# Designing a minibinder for a GreA/GreB family elongation factor

The target is a GreA/GreB family elongation factor from a Pseudomonadota bacterium.

Target sequence: MDKQKLVGQILTELTVKYETLCQAAKASHDIATHEDSKAENEYDTRGLEASYLAGAQSKRAIELEQAISIYKTLKIKDFGPEDSIDLTALVELESEGRNSFYFIGPEGGGMKLHQEGETVVVITPESPLGKSLMEKEIDDDVEVTKGIAMKSYSIVDLY

Starting binder: RRRRRRRRRQRQREVAEQIVRIILAAGLPDETIEEIIDILDILIAFLRRRIKELTSSGTANSTELQILRDILDFLQDIRDGLFESLVR

Predicted complex (target, then binder):
């Protein structure tokens, strides 16, 4: 797998989300400030609701812009078999005979990427899975718990 | 026969992924997803025990055992997808 290509895919997806959200925020702002949307009685909340939505969408858009900036300047490290997992690692895990791939990214946790017939999930160091993997090495075992649910993994490979 | 099993297994994984997507699209609280995982764990444990019993006794035919193993794998695929959503 090619980590430069994975980061390129991340940037593309973040950029599409950013552009989409900016257009949605603009539409909500136009509704909130349009003269026809001003409240005409106490039961007419369309302008106020649109104003809250525009503010939330703009905040999310700013967060996406910051994530894009971070990925544009991100230095991707090469990891060998004796290295500890850190930011930009591509980690292969095994659990109960099933393998999965995770990219440790600074932003965009949950994003699914596809390369060479494999699915790679972006996780951040702050996520429950990300926290459990940081500073671990190939052949280490980790146990991840969320509430009452638990899963054990072996670290099979690191790139 | 090995090729047919692989296609059936691949289709089964695709169905499990679809089920996970539907569940996650419902917007359920994390606690509800955890409860679903707990139910799946109970079912998985039951199936594992049943497969072990039938294998040890030698009374089940290979078709019956394969059906139980396919169901186990299917439930495990769903469980894994839901758990990942909680921890990624």
């Amino acid at each position: 797998m090619d980590k430069q290509k994975l980061v390129g895919q991340i940037l593309t997806e973040l950029t599409v989300k950013y552009e989409t959200l900016c257009q949605a925020a603009k539409a909500s702002h136009d509704i909130a400030t349009h003269e026809d949307s001003k409240a005409e009685n106490e039961y007419d909340t369309r302008g106020l609701e649109a104003s809250y939505l525009a503010g939330a969408q703009s905040k999310r858009a700013i967060e996406l812009e910051q994530a894009i900036s971070i990925y544009k300047t991100l230095k991707i490290k090469d990891f060998g078999p004796e290295d500890s997992i850190d930011l930009t690692a591509l980690v292969e895990l095994e659990s109960e005979g099933r393998n999965s791939f995770y990219f440790i990214g600074p932003e965009g946790g949950g994003m699914k990427l596809h390369q060479e017939g494999e699915t790679v999930v972006v996780i951040t160091p702050e996520s429950p899975l990300g926290k459990s993997l940081m500073e671990k090495e190939i052949d280490d075992d980790v146990e991840v718990t969320k509430g009452i649910a638990m899963k054990s993994y072996s670290i099979v490979d690191l790139y | 026969r090995r090729r047919r099993r692989r296609r059936r297994r691949q289709r089964q994984r695709e169905v499990a992924e679809q089920i996970v997507r539907i569940i996650l699209a419902a917007g359920l609280p994390d606690e509800t997803i955890e409860e679903i995982i707990d139910i799946l764990d109970i079912l998985i444990a039951f199936l594992r025990r049943r497969i072990k019993e039938l294998t040890s006794s030698g009374t089940a035919n290979s078709t019956e055992l394969q059906i139980l193993r396919d169901i186990l794998d299917f439930l495990q695929d769903i469980r894994d997808g839901l758990f990942e959503s909680l921890v990624r």

All structures and binding changes here are computed predictions, not lab measurements.

## The binder's second and third helices

Would you expect E34Q, I37F and D80E together to help this binder engage the target?

Prediction: No, they should greatly hinder it. In the parent, helix 2 places E34 near target residues K146 to I148 and I37 against target A149, while D80 on helix 3 forms salt bridges with target R98 and K151. The variant has no reliable pose, and the replacements' effects cannot be separated.

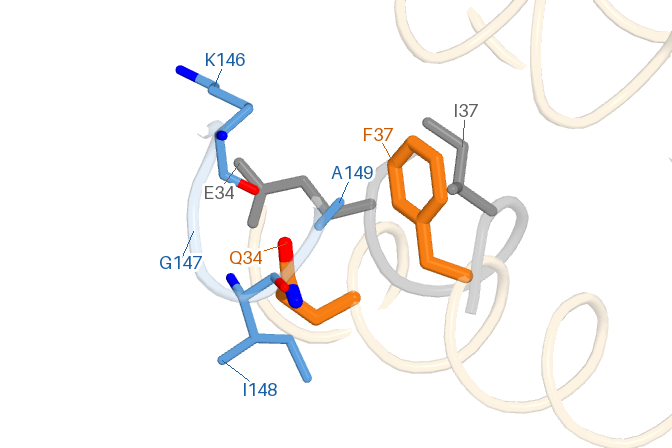
E34Q and I37F near target K146 to A149, with old side chains gray, new ones orange and target residues blue. In every panel, a dashed line is a polar contact in that particular model; the text goes by what most predictions agree on, which may be fewer bonds.

Which way does D73A shift predicted affinity?

Prediction: Downward. Binder D73, on helix 3, makes a salt bridge with target R98 and hydrogen-bonds to its backbone. Alanine can do neither, and binder R13 now lies near the similarly charged R98, both plausible costs.

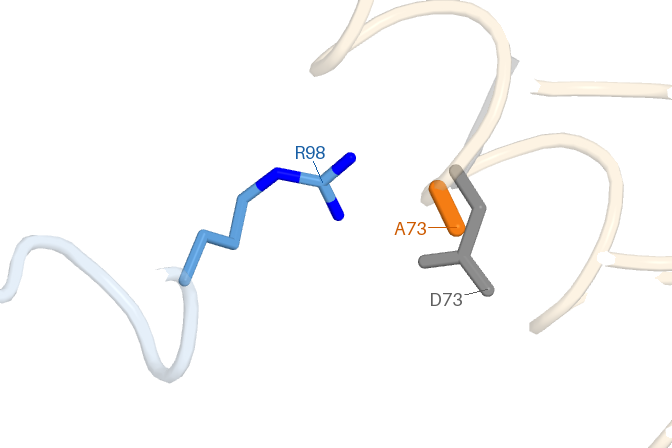
D73A beside target R98.

If R48K, F83V and R88D were the only differences from the parent, would predicted binding remain the same?

Prediction: No, it would fall sharply. Binder R48 on helix 2 pairs with target E96, F83 on helix 3 nestles against target V144 and A149 to K151, and terminal R88 rests on target G110 and V121. No convincing complex emerges. Shrinking F83 is a suspect, though untested alone here.

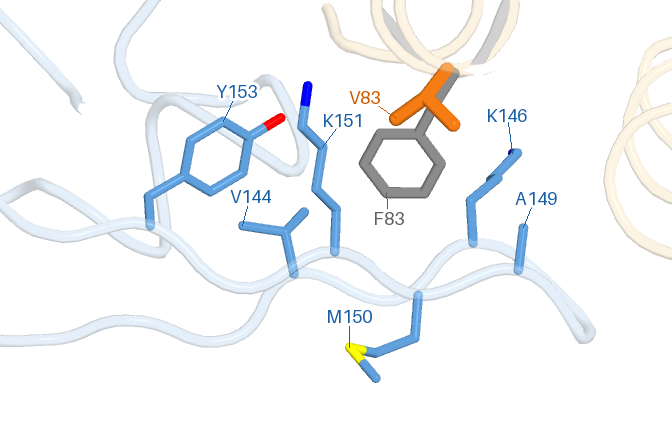
F83V laid onto the parent's pose, near target V144, A149, M150 and K151.

How does E34Y change predicted affinity?

Prediction: Probably lowers it greatly. Binder E34 only grazes the target's K146 to I148 stretch, yet tyrosine leaves the binder without a dependable position. Such light contacts don't explain so large a loss.

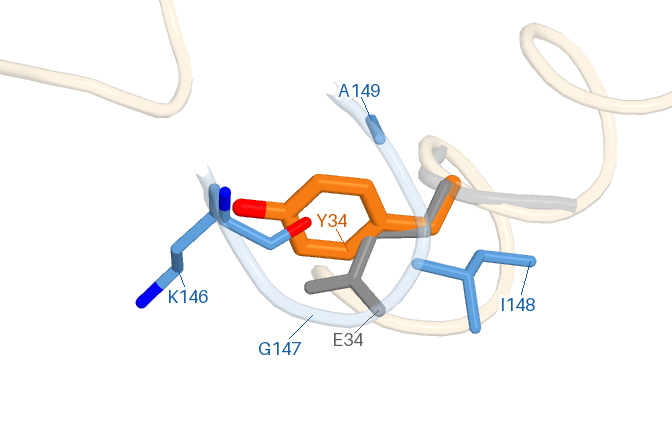
E34Y laid onto the parent's pose, beside target K146 to A149.

## The end of helix 3 and the tail

Would you expect D80E alone to help the binder engage?

Prediction: No, it should hinder engagement severely. Glutamate keeps the charge but adds a carbon, and no trustworthy pose remains. Bridging target R98 and K151 may require aspartate's shorter reach.

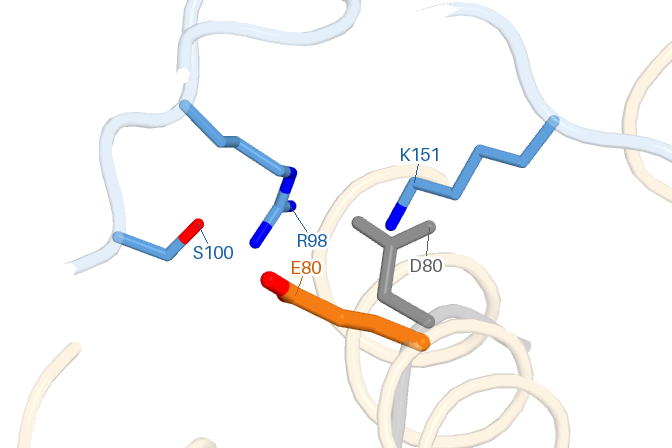
D80E with target R98 and K151.

In which direction does E84W move predicted affinity?

Prediction: Steeply downward. Binder E84 hydrogen-bonds to target Y102 and lies against both Y102 and V121. With tryptophan, the binder's placement becomes uncertain. The large ring may not fit, and it cannot accept a hydrogen bond as glutamate does.

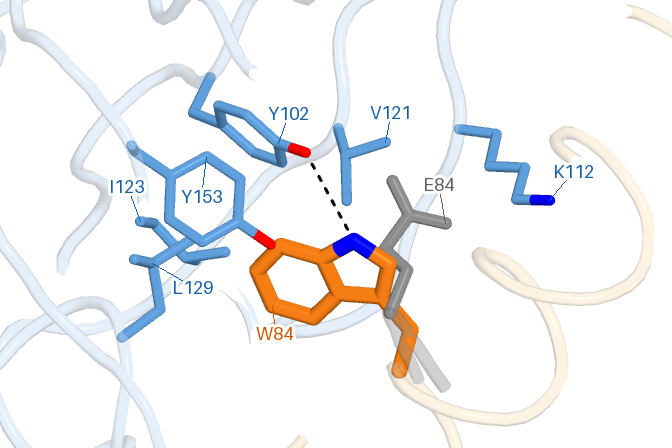
E84W near target Y102 and V121.

With D80T as the only difference, would predicted binding hold steady?

Prediction: No, it would drop greatly. Threonine is short but uncharged, so it cannot form salt bridges with target R98 and K151, and the complex is left unresolved. Taken with D80E, this suggests that both charge and length matter.

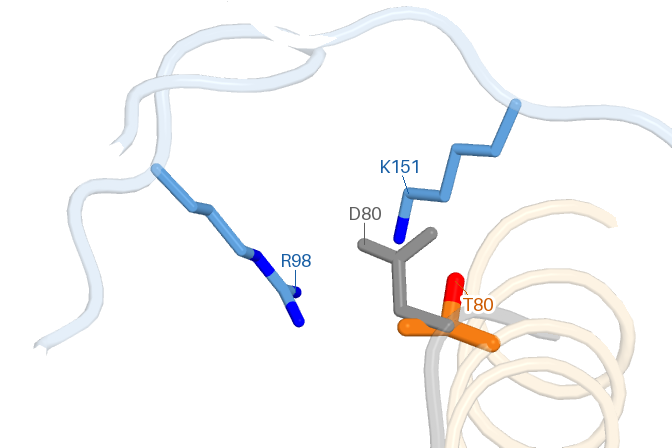
D80T with target R98 and K151.

What does F83M do to predicted affinity?

Prediction: Probably lowers it substantially. Methionine is hydrophobic too, but yields no credible pose. The patch formed by target V144 and A149 to K151 seems to need phenylalanine's broad, rigid ring.

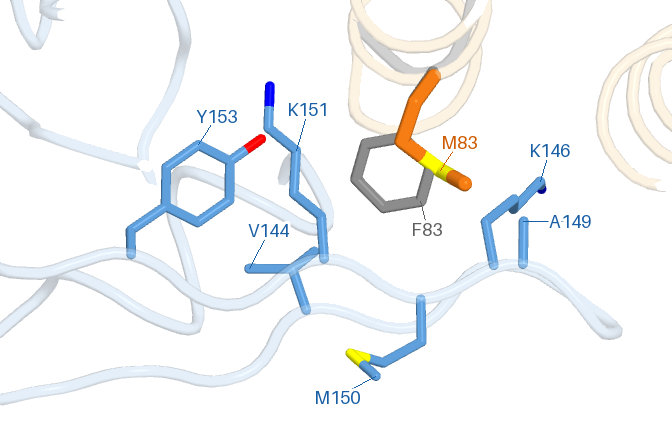
F83M laid onto the parent's pose, near target V144 and A149 to K151.

Would you expect R88A to help the binder engage?

Prediction: Yes, it should help greatly. Binder R88 touches target G110 and V121, but brings a positive charge close to target K112. Alanine only brushes G110, V121, I123 and S127, so relief from repulsion probably outweighs the lost packing. This variant becomes the parent.

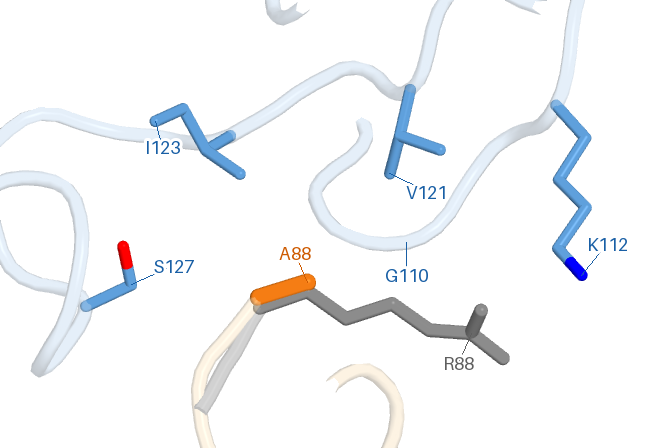
R88A among target G110, K112, V121, I123 and S127.

## Across both contact helices

Which way do I37E, D77S and F83G shift predicted affinity?

Prediction: Far downward. Binder I37 trades its hydrophobic contact with target A149 for a charge, D77 on helix 3 gives up the acid that pairs with target R98, and F83 loses its ring. No clear binding arrangement survives, and any of these could contribute.

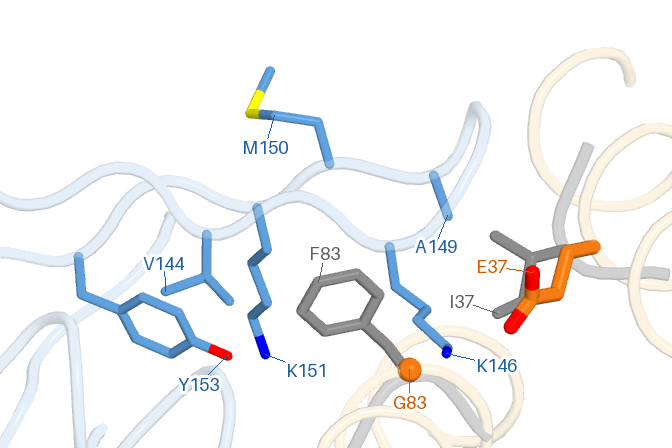
F83G and I37E laid onto the parent's pose, near target V144 and A149 to K151.

If D38A, E84K and A88V were the only differences, would predicted binding stay the same?

Prediction: No, it would decrease. Binder V88 now sits against target V121 and I123, but A38 on helix 2 retains little of aspartate's contact with target I148, and K84 loses the hydrogen bond to target Y102. Binder E34 also slips off target K146. The losses apparently outweigh the gain.

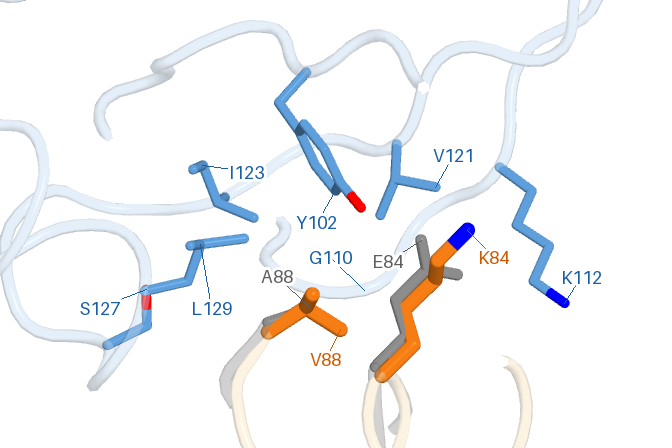
A88V and E84K near target Y102, V121 and I123.

How do D30N, E34K and D73A change predicted affinity?

Prediction: They probably lower it greatly. On helix 2, N30 loses aspartate's salt bridge to target K146, while K34 sets a positive side chain against that same lysine. A73 lets go of target R98, and binder I37 and Q76 lose their packing against target A149 and R98. Removing acids from around basic residues is a likely cause.

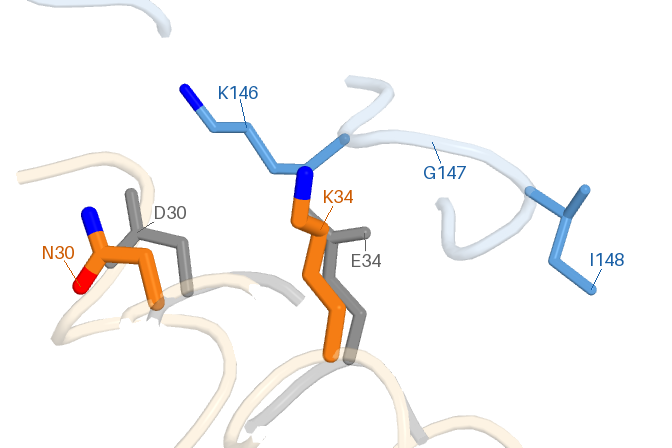
E34K and D30N near target K146, G147 and I148.

Would you expect D73A, R79D and E84L to help the binder engage?

Prediction: No, engagement seems about unchanged. A73 again gives up its bonds to target R98, and L84 keeps contact with target Y102 without the hydrogen bond. On helix 3, position 79 swaps a hydrogen bond to the target's M150 backbone for a salt bridge with K151. Binder E34 and F83 gain contacts with target I148 and Y153, respectively. Gains and losses may cancel, and the parent stays.

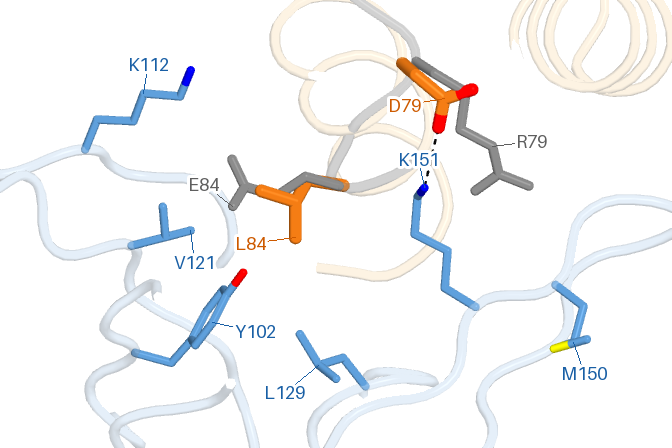
E84L and R79D near target Y102, M150 and K151.

In which direction do D38V, D41Q and D73A move predicted affinity?

Prediction: Upward. V38 offers target I148 a hydrophobic partner in place of an acid. Further along helix 2, D41 has no lasting contact, but the longer Q41 hydrogen-bonds to the target's M150 backbone, while binder R79 loses its bond there. Binder E34 gains a salt bridge with target K146 and contact with A149.

A73 still barely reaches target R98. Since D73A alone scored as a loss earlier, the helix 2 replacements probably supply the benefit, though neither is isolated. All three carry forward into the new parent.

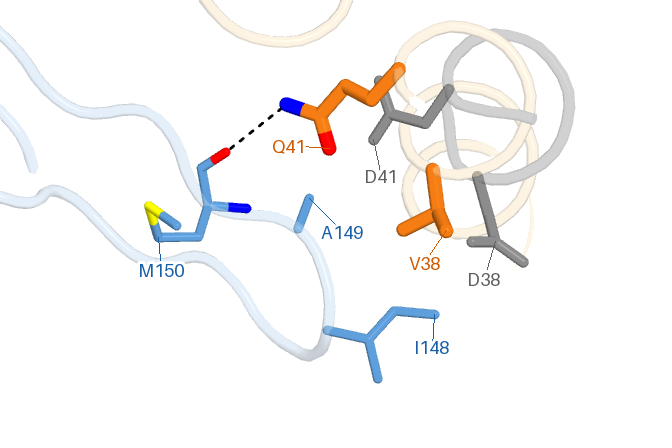
D38V and D41Q beside target I148, A149 and M150.

With E34K, F83Y and E84I as the only differences, would predicted binding be unchanged?

Prediction: No, it would fall steeply. Y83 keeps most of the ring's contacts and hydrogen-bonds to the target's V144 backbone, though its packing on that residue goes. Both binder salt bridges to target K146, from positions 30 and 34, disappear, as does I37's contact with target A149. I84 touches target Y102 but cannot hydrogen-bond to it. The charge reversal is a plausible culprit, without being isolated.

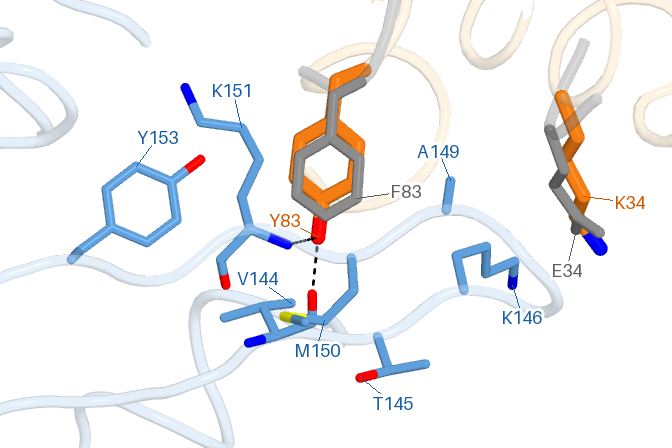
F83Y and E34K near target V144, K146 and A149 to K151.

How does K52R change predicted affinity?

Prediction: Probably leaves it about the same. Neither lysine nor arginine at this helix 2 position makes persistent contact with the target, and the charge is preserved. The parent keeps K52.

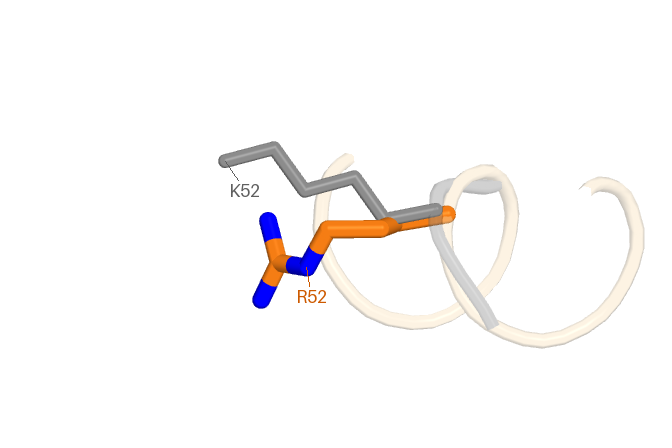
K52R, with no target residue close enough to draw.

Would you expect E35D, D77R and E84F to help the binder engage?

Prediction: No, they should strongly hinder it. Binder E35 on helix 2 only skims target I148. D77R turns a partner of target R98 into a like charge, and E84F removes the group that hydrogen-bonds to target Y102. No well-defined pose results, and the blame cannot be divided.

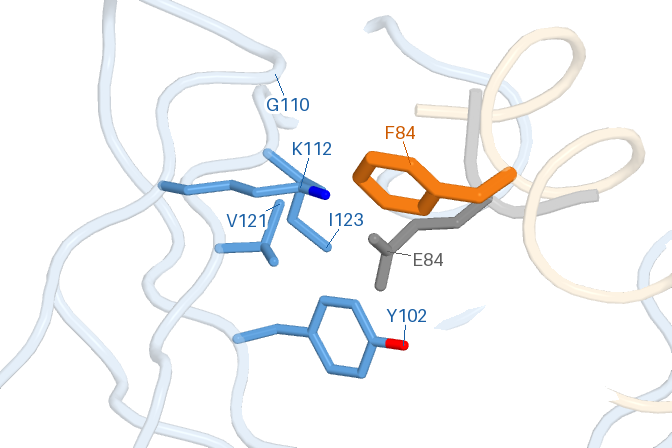
E84F near target Y102, V121 and I123.

## What this target wants

The best design carries D38V, D41Q, D73A and R88A, and is predicted to bind far better than the start.

Final binder: RRRRRRRRRQRQREVAEQIVRIILAAGLPDETIEEIIVILQILIAFLRRRIKELTSSGTANSTELQILRDILAFLQDIRDGLFESLVA

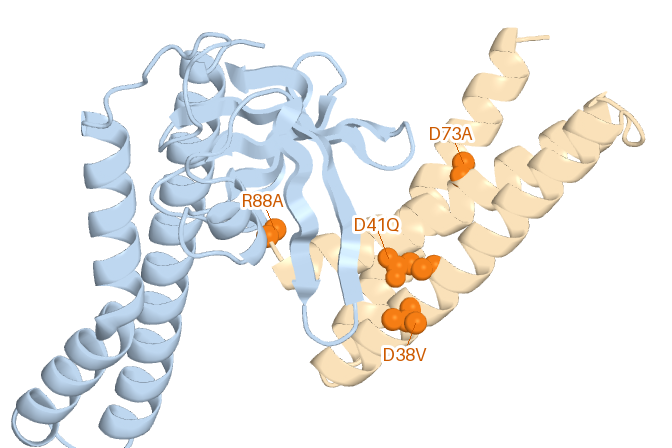
The final complex, with the target pale blue, the binder pale orange and changed side chains as orange spheres.

The predictions favor acids facing the target's basic residues: binder D30 and E34 at K146, D77 at R98, and D80 between R98 and K151. Position 80 accepts neither glutamate nor threonine. D73 is useful, but can be spared alongside other replacements.

They also favor phenylalanine at binder position 83, against the target's strand residues V144, A149 to K151 and Y153. Binder I37 and V38 cover target A149 and I148, and Q41 reaches the M150 backbone, although V38 and Q41 are supported only as part of a combination. Binder V87, never varied, rests on target P128, L129 and V144.

At binder position 84, the predictions favor glutamate for its hydrogen bond to target Y102, with leucine tolerated in one combination. At 88, they favor small, neutral alanine. They argue against aromatic rings at 34 or 84, a smaller side chain at 83, and positive charges near target R98, K112 or K146.